An antibody on the surface of a cysteine methyltransferase, side chain by side chain

The surface our antibody covers is a mosaic of helix and loop. It carries arginines beside acidic residues, a few greasy and aromatic spots, and a good deal of exposed backbone. The protein is a cysteine methyltransferase from Armatimonadota, and the binder is an antibody Fv, a heavy-chain and a light-chain variable domain. Every structure and every outcome here is computed; nothing has been measured.

Target, cysteine methyltransferase: MGVKEDIFAVVRTIPRGMVLSYGQVAEMLPTGPMPARIVGQIMAQSPPDVPWQRVVARDGTLAIAKRSPAMAAQQRQLLESEGVTFDPAGRVNMDRHCWQTGGFVGGLFDDE
Starting binder, heavy-chain and light-chain variable domains: VH: EVQLVQSGPELKKPGASVKVSCKASGYIFTLNNINWVRQAPGQGLEWMGWINTGKGKPTYADDFKGRFVFSLDTSVSTAYLQISSLKAEDTAVYYCEREGGEGNWGQGTLVTVSS VL: DIQVTQSPSSLSASVGDRVTITCITSTDAGSNLNWYQQKPGKVPKLLISGASNLEPGVPSRFSGSGSGTDFTLTISSLQPEDVATYYCLQKGYTTDTFGQGTKVEIK

Residues are numbered straight along each chain, not by an antibody scheme. In the starting model, heavy-chain Asn33 and Asn52 hydrogen-bond to target backbone at Arg96 and Asp95, while heavy-chain Lys55 pairs with target Asp95. Heavy-chain Glu99 and light-chain Asp96 both form salt bridges with target Arg96. Light-chain Tyr93 lies against target Phe86, Asp87 and Asn93.

Our first mutant combines heavy-chain Leu31→Phe, heavy-chain Gly101→Lys and light-chain Tyr93→Phe. Leu31 packs on target Pro15 and Trp99, Gly101 makes a backbone hydrogen bond to target Arg16, and Tyr93 combines packing with backbone hydrogen bonds to target Thr85 and Asn93. Next to the best design so far, this mutant is predicted to bind the target about equally well. Phe31 now packs on target Trp99, Gln100 and Thr101, while Lys101 has no lasting contact. Phe93 keeps every contact Tyr93 had, probably because the aromatic ring is still there. The starting design stays in hand.

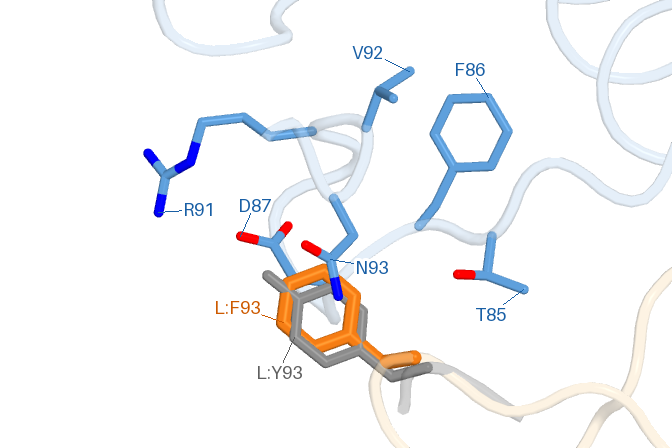
Light-chain Tyr93→Phe, old side chain gray and new one orange, with target residues Thr85, Phe86, Asp87 and Asn93 among those in blue. Throughout, dashed lines are the polar contacts of just the one model drawn; a bond that most other predictions lack is treated as absent in the text.

Next comes a single mutation in the first light-chain loop, Ser31→Tyr. Ser31 hydrogen-bonds to target Glu80 through both its backbone and its side chain. The predicted binding of the Ser31→Tyr mutant outperforms the best design so far. Tyr31 gives up those hydrogen bonds and packs on target Gln77 instead. A likely reason is that the larger aromatic side chain covers more of the helix. We carry Tyr31 forward.

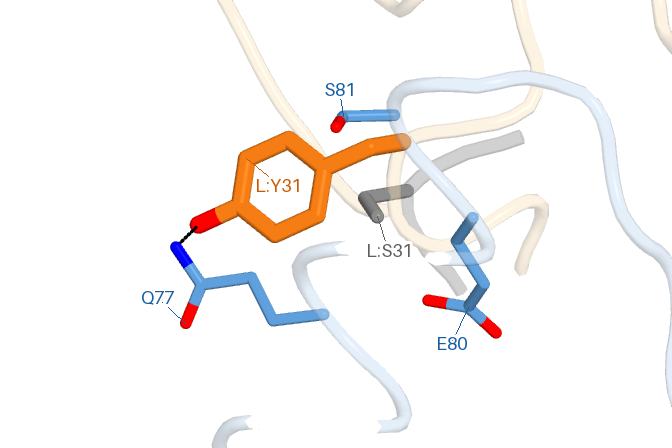
Light-chain Ser31→Tyr beside target residues Gln77, Glu80 and Ser81.

On that background we take heavy-chain Leu31→Ser, heavy-chain Thr53→Phe and light-chain Gly50→Thr together. Leu31 packs on target Trp99, Thr53 has no steady contact, and Gly50 only grazes target Glu80 and Ser81. Now, when it comes to this triple mutant, predicted binding gets far worse. Ser31 touches target Pro15, Phe53 finds no partner, and Thr50 still only grazes the helix. Elsewhere, heavy-chain Lys57 loses a salt bridge with target Asp95, and light-chain Tyr31 loses its packing on Gln77. An exposed, greasy Phe53 may contribute, but the three mutations cannot be separated. We go back to the Tyr31 design.

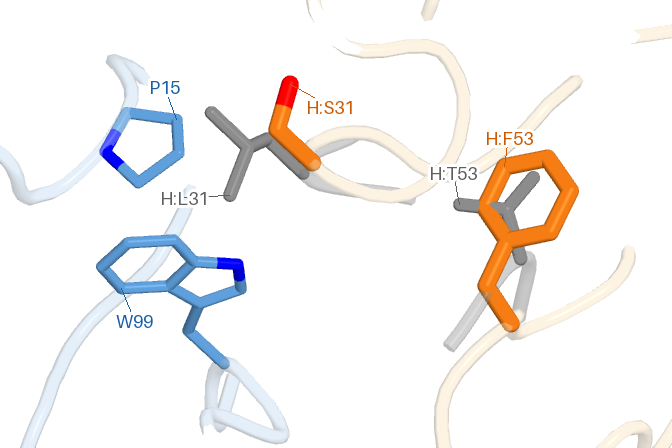
Heavy-chain Leu31→Ser and Thr53→Phe near target residues Pro15 and Trp99, with the old binder laid onto the new pose.

The next mutant joins heavy-chain Asn32→Phe, light-chain Gly30→Arg and light-chain Gly92→Ser. Asn32 has only a marginal contact with target Met18, and Gly30 is just as marginal against target Glu80. Gly92 makes backbone hydrogen bonds to target Thr85 and Arg96. Once this mutant is considered, binding to the target is expected to increase relative to the best design so far. Phe32 packs on target Pro15, Met18 and Trp99. Arg30 pairs with target Glu80, although it also sits near the like charge of target Arg76. Ser92 keeps both backbone hydrogen bonds. The added greasy contact and the new salt bridge plausibly help, but the gain belongs to the trio. All three go forward.

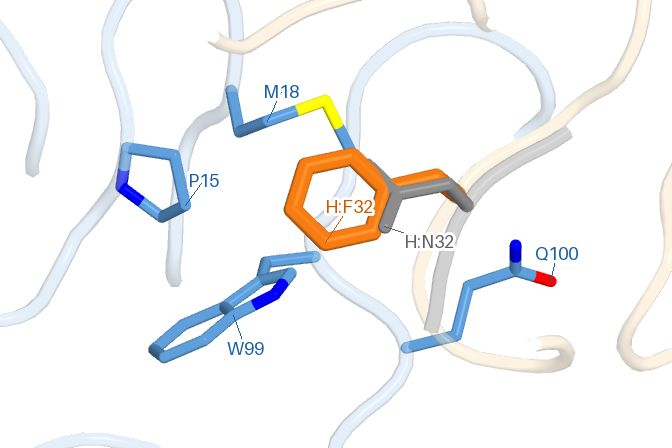
Heavy-chain Asn32→Phe against target residues Pro15, Met18, Trp99 and Gln100.

Now heavy-chain Asn33→Ser, light-chain Arg30→Gly and light-chain Lys91→Leu. Asn33 hydrogen-bonds to target Gln100 and to the backbone of Asp95 and Arg96. Arg30 holds its salt bridge with Glu80, and Lys91 packs on target Gly83 and Thr85 while sitting near the like charge of Arg96. Next to the best design so far, this mutant is predicted to bind the target worse. Ser33 makes only slight contact with target Met18 and Arg96, Gly30 loses the salt bridge, and Leu91 keeps only Gly83. The lost polar and charged contacts probably matter, though we can't divide the blame. None of this is kept.

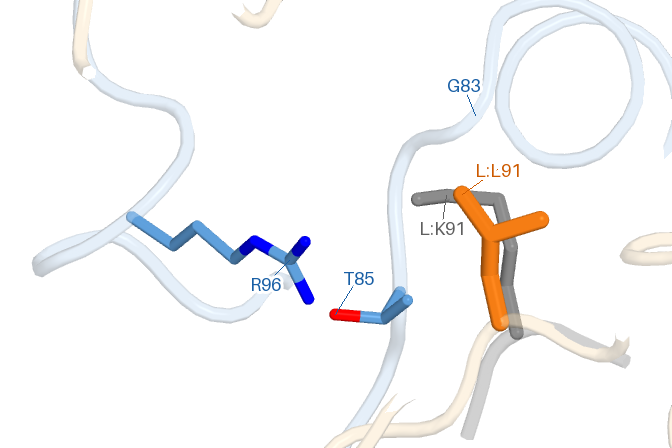
Light-chain Lys91→Leu near target residues Gly83, Thr85 and Arg96.

Here Lys91→Leu returns in other company, with heavy-chain Leu31→Ser and light-chain Thr94→Asp. Leu31 now packs on target Trp99, Gln100 and Thr101, and Thr94 lies at the edge of target Asn93 and Arg96. The predicted binding of this mutant roughly parallels the best design so far. Ser31 hydrogen-bonds to the backbone of Gln100, Leu91 again keeps only Gly83, and Asp94 stays at the edge. Heavy-chain Asn33 loses its bond to the Asp95 backbone, while light-chain Tyr93 gains a backbone hydrogen bond to Arg96. Gains and losses may offset each other. The best design is unchanged.

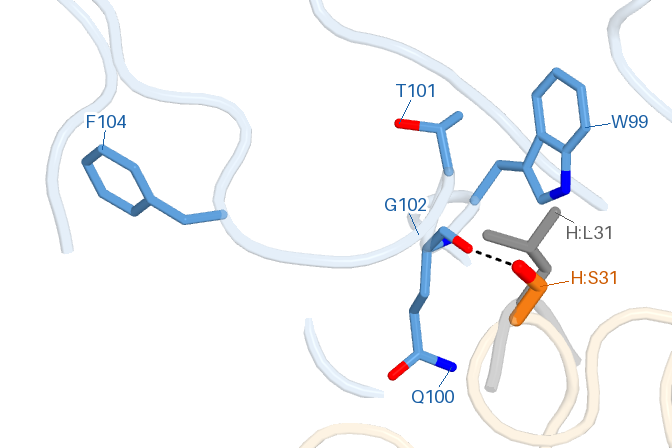
Heavy-chain Leu31→Ser beside target residues Trp99, Gln100, Thr101, Gly102 and Phe104.

Heavy-chain Asn52→Lys comes with light-chain Tyr31→Pro and Gly50→Glu. Asn52 hydrogen-bonds to target Gln100 and to the Asp95 backbone, Tyr31 packs on Gln77, and Gly50 skims Glu80 and Ser81. Now, when it comes to this mutant, predicted binding gets far worse. The model finds no placement we can trust, so there are no new contacts to read. Putting Glu50 near target Glu80 sets like charges close together, which may be part of it. We leave all three behind.

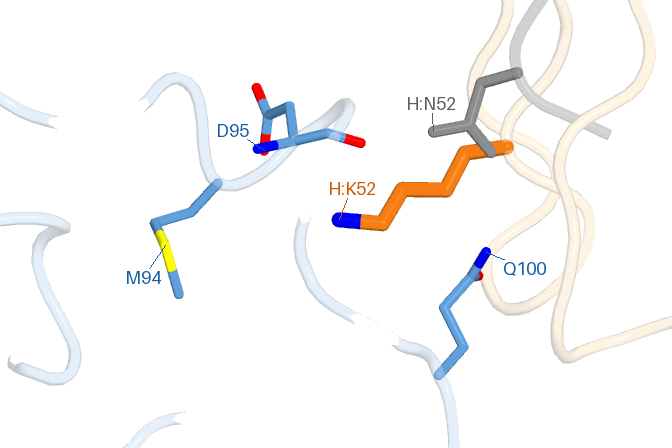
Heavy-chain Asn52→Lys near target residues Met94, Asp95 and Gln100.

Then heavy-chain Thr53→Asn, light-chain Arg30→Tyr and light-chain Thr94→Leu. Thr53 has a faint contact with Gln100, Arg30 has its packing and its salt bridge, and Thr94 sits at the edge of Asn93 and Arg96. Once this mutant is considered, binding to the target is expected to decrease sharply relative to the best design so far. Tyr30 still packs on Arg76 and Glu80 but, being uncharged, cannot replace the salt bridge. Asn53 has no steady contact, and Leu94 changes little locally. Heavy-chain Phe32 also loses Trp99. The share of each mutation is unknown, and Arg30 stays.

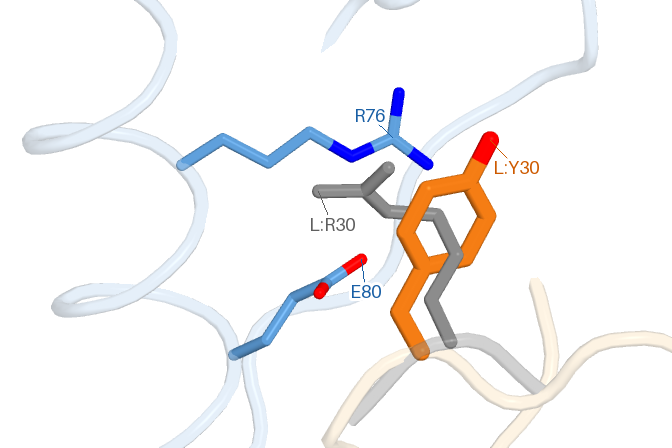
Light-chain Arg30→Tyr beside target residues Arg76 and Glu80.

A single mutation now, light-chain Tyr93→Leu. Tyr93 packs on target Phe86, Asp87 and Asn93, with backbone hydrogen bonds to Thr85 and Asn93. Next to the best design so far, the Tyr93→Leu mutant is predicted to bind the target worse. Leu93 keeps the same listed partners, yet its neighbors Lys91 and Ser92 each lose a contact with Thr85. Loss of the aromatic ring is the likely cause, since Phe93 was tolerated earlier. Tyr93 remains.

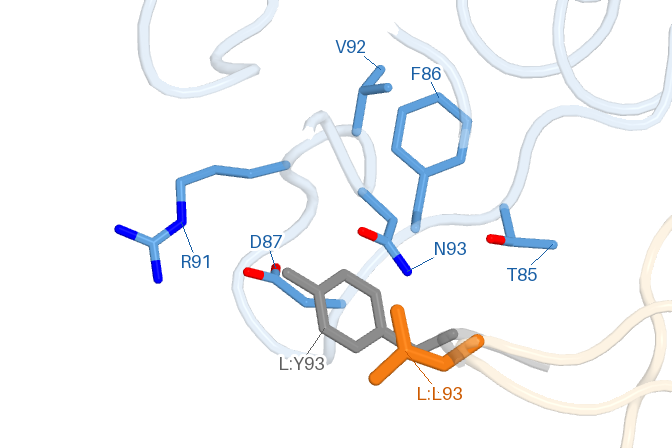
Light-chain Tyr93→Leu among target residues Thr85, Phe86, Asp87, Arg91, Val92 and Asn93.

The same position again, alone, as light-chain Tyr93→Arg. The old contacts are those we just saw. The predicted binding of this mutant underperforms the best design so far. Arg93 keeps the backbone hydrogen bonds and the packing on Asp87 and Asn93, but drops Phe86. A charged chain is probably a poor substitute for a ring beside that phenylalanine. Tyr93 stays once more.

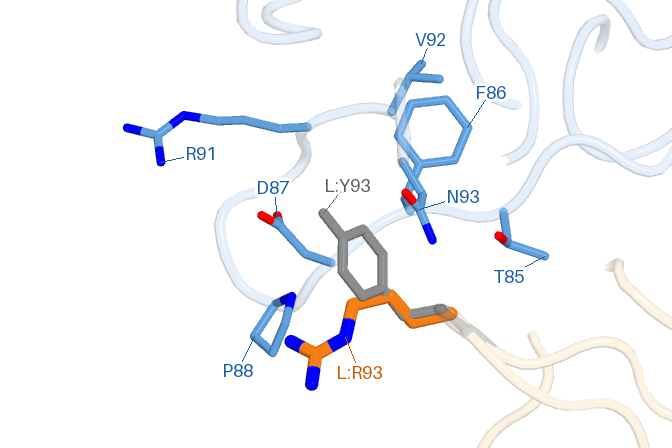
Light-chain Tyr93→Arg among target residues Thr85, Phe86, Asp87, Pro88, Arg91, Val92 and Asn93.

Next, heavy-chain Gly101→Leu with light-chain Tyr93→Leu and Asp96→Ala. Gly101 shares a backbone-to-backbone hydrogen bond with target Arg16, Tyr93 has its usual contacts, and Asp96 pairs with Arg96. Now, when it comes to this mutant, predicted binding gets far worse. There is again no reliable placement. Ala96 cannot form a salt bridge, which probably hurts, and Leu93 was already unfavorable alone. Nothing is carried over.

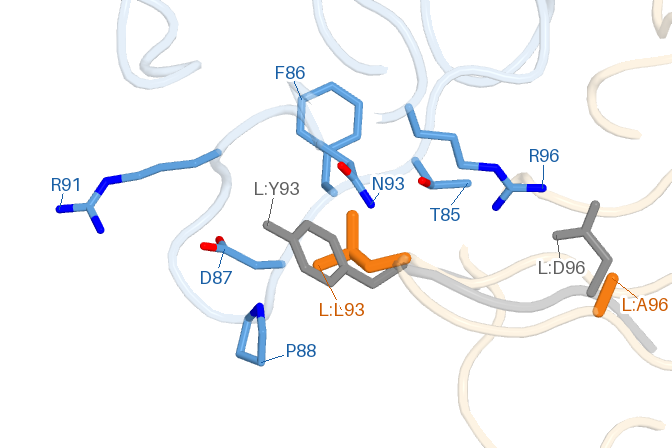
Light-chain Tyr93→Leu and Asp96→Ala, with the mutant laid onto the earlier design's pose, near target residues including Phe86, Asp87, Asn93 and Arg96.

Heavy-chain Leu31→Asn, heavy-chain Glu99→Met and light-chain Arg30→Gly come next. Leu31 packs on Trp99, Gln100 and Thr101, Glu99 pairs with Arg96, and Arg30 pairs with Glu80. Once this mutant is considered, binding to the target is expected to decrease relative to the best design so far. Asn31 keeps Gln100 and Thr101, Met99 packs on Arg96 without a charge to offer it, and Gly30 hardly reaches Glu80. Two lost salt bridges are a reasonable suspicion, not a proof. The best design holds.

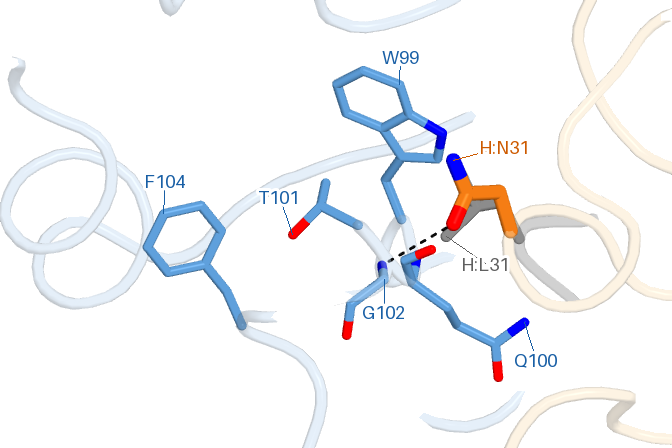
Heavy-chain Leu31→Asn beside target residues Trp99, Gln100, Thr101, Gly102 and Phe104.

Now heavy-chain Thr53→Leu, light-chain Tyr31→His and light-chain Lys91→Glu. Thr53 brushes Gln100, Tyr31 packs on Gln77, and Lys91 packs on Gly83 and Thr85. Next to the best design so far, this mutant is predicted to bind the target far worse. His31 still packs on Gln77, Leu53 has no steady partner, and Glu91 is reduced to a light touch on Gly83 and Thr85. Heavy-chain Phe32 loses Trp99 as well. A negative charge near Arg96 might have been expected to help, so the contacts don't fully explain the size of the drop. All three are set aside.

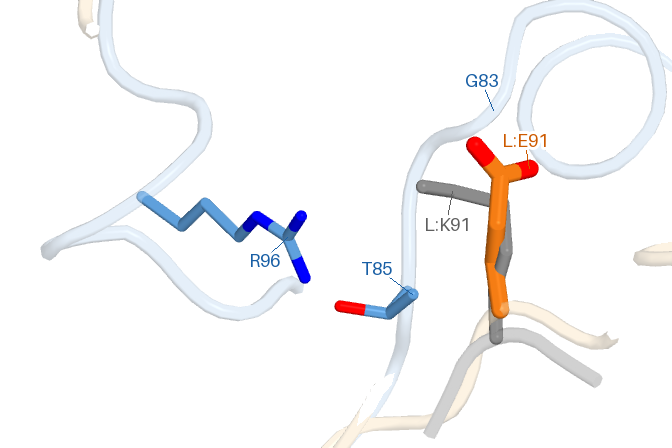
Light-chain Lys91→Glu near target residues Gly83, Thr85 and Arg96.

Three light-chain mutations follow: Arg30→Trp, Tyr31→Phe and Gly50→Asn. Arg30 has the Glu80 salt bridge, Tyr31 the Gln77 packing, and Gly50 its slight touch on Glu80 and Ser81. The predicted binding of this mutant falls far below the best design so far. No dependable pose emerges, so the new contacts are unknown. Trp30 does lack the charge that pairs with Glu80, a plausible part of the loss. We return to the same design.

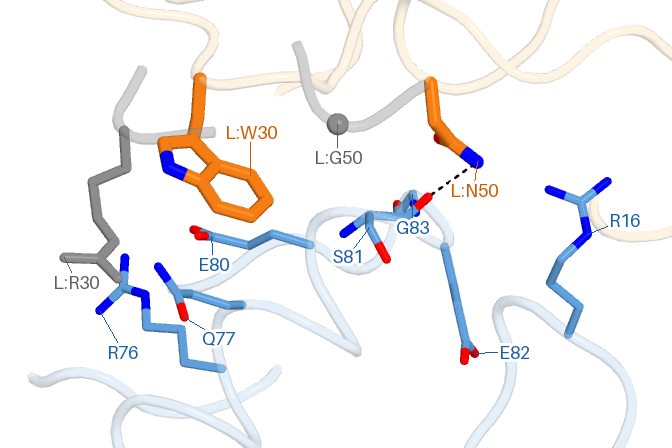
Light-chain Arg30→Trp and Gly50→Asn near target residues including Arg76, Gln77, Glu80 and Ser81.

Heavy-chain Leu31→Ser now stands alone, replacing packing on Trp99, Gln100 and Thr101. Now, when it comes to this mutation, predicted binding stays about where it was. Ser31 hydrogen-bonds to the Gln100 backbone, and that polar contact may make up for the lost greasy one. The best design so far still has Leu31.

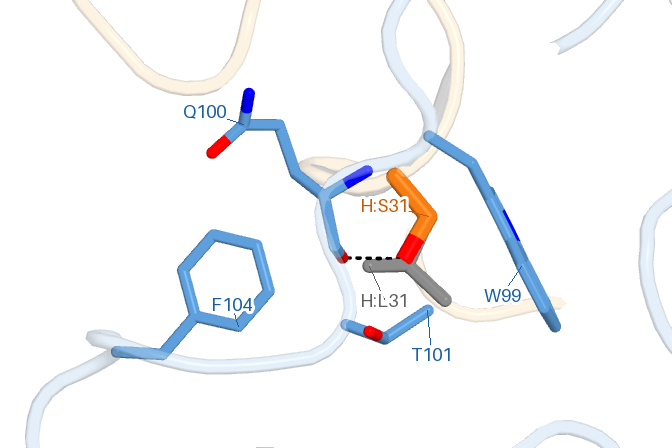
Heavy-chain Leu31→Ser alone, beside target residues Trp99, Gln100, Thr101 and Phe104.

Finally, Leu31→Ser joins heavy-chain Gly54→Asn and light-chain Thr94→Asp. Leu31 packs as before, Gly54 makes a backbone hydrogen bond to Gln100, and Thr94 sits at its edge. Once this mutant is considered, binding to the target is expected to increase relative to the best design so far. Ser31 hydrogen-bonds with Gln100 through both backbone and side chain, Asn54 packs on Gln100, and Asp94 still has only slight contact. Since Ser31 alone was level, Asn54 is the likelier contributor, though neither it nor Asp94 was tested alone. All three are adopted.

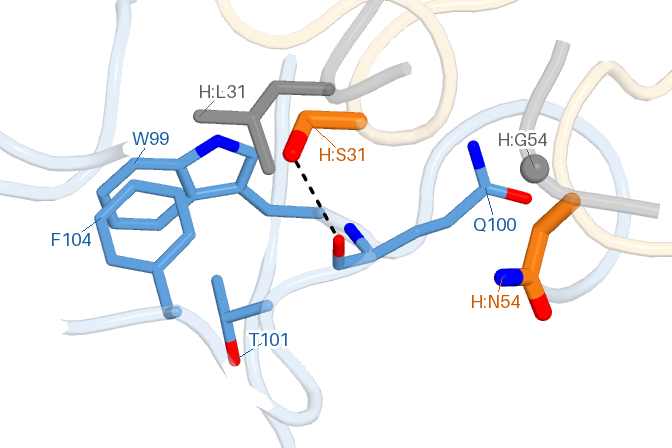
Heavy-chain Leu31→Ser and Gly54→Asn around target residues Trp99, Gln100, Thr101 and Phe104.

That mutant is the overall best, and it is predicted to bind far better than the starting design. It carries heavy-chain Ser31, Phe32 and Asn54, and light-chain Arg30, Tyr31, Ser92 and Asp94.

Best design, heavy-chain and light-chain variable domains: VH: EVQLVQSGPELKKPGASVKVSCKASGYIFTSFNINWVRQAPGQGLEWMGWINTNKGKPTYADDFKGRFVFSLDTSVSTAYLQISSLKAEDTAVYYCEREGGEGNWGQGTLVTVSS VL: DIQVTQSPSSLSASVGDRVTITCITSTDARYNLNWYQQKPGKVPKLLISGASNLEPGVPSRFSGSGSGTDFTLTISSLQPEDVATYYCLQKSYDTDTFGQGTKVEIK

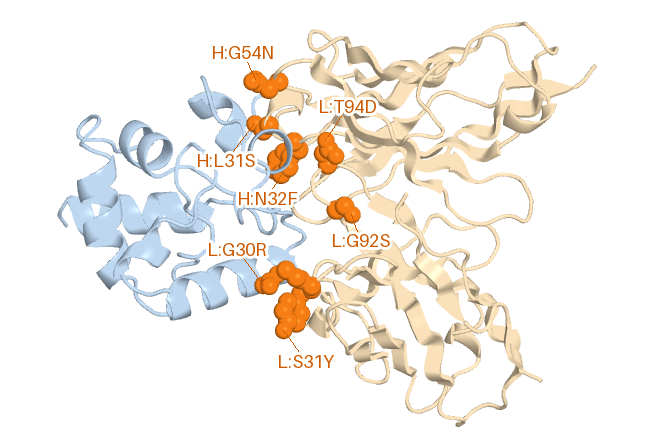
The whole complex, target pale blue and binder pale orange, with the side chains that differ from the start shown as orange spheres.

So what does this target want from a binder? The predictions favor an aromatic ring at light-chain 93, beside target Phe86; leucine and arginine each look worse there on their own. They favor tyrosine at light-chain 31 over serine, while proline, histidine and phenylalanine appeared only in losing combinations. For target Glu80, a positive charge at light-chain 30 looks best, since every mutant that removed it fell, always alongside other mutations. For target Arg96, keep the acids at heavy-chain 99 and light-chain 96, with the same caution.

On the heavy chain, the models favor a greasy aromatic at 32 against Pro15, Met18 and Trp99, and small polar side chains at 33 and 52 that reach target backbone, asparagine being the safe choice. Position 31 is forgiving: serine matches leucine. Asparagine at 54 looks promising over Gln100. Light-chain 91 may accept leucine, but glutamate is a risk. Avoid bulk at heavy-chain 53 and any side chain at light-chain 50: every mutant changing either was far worse, though neither position was ever tested alone.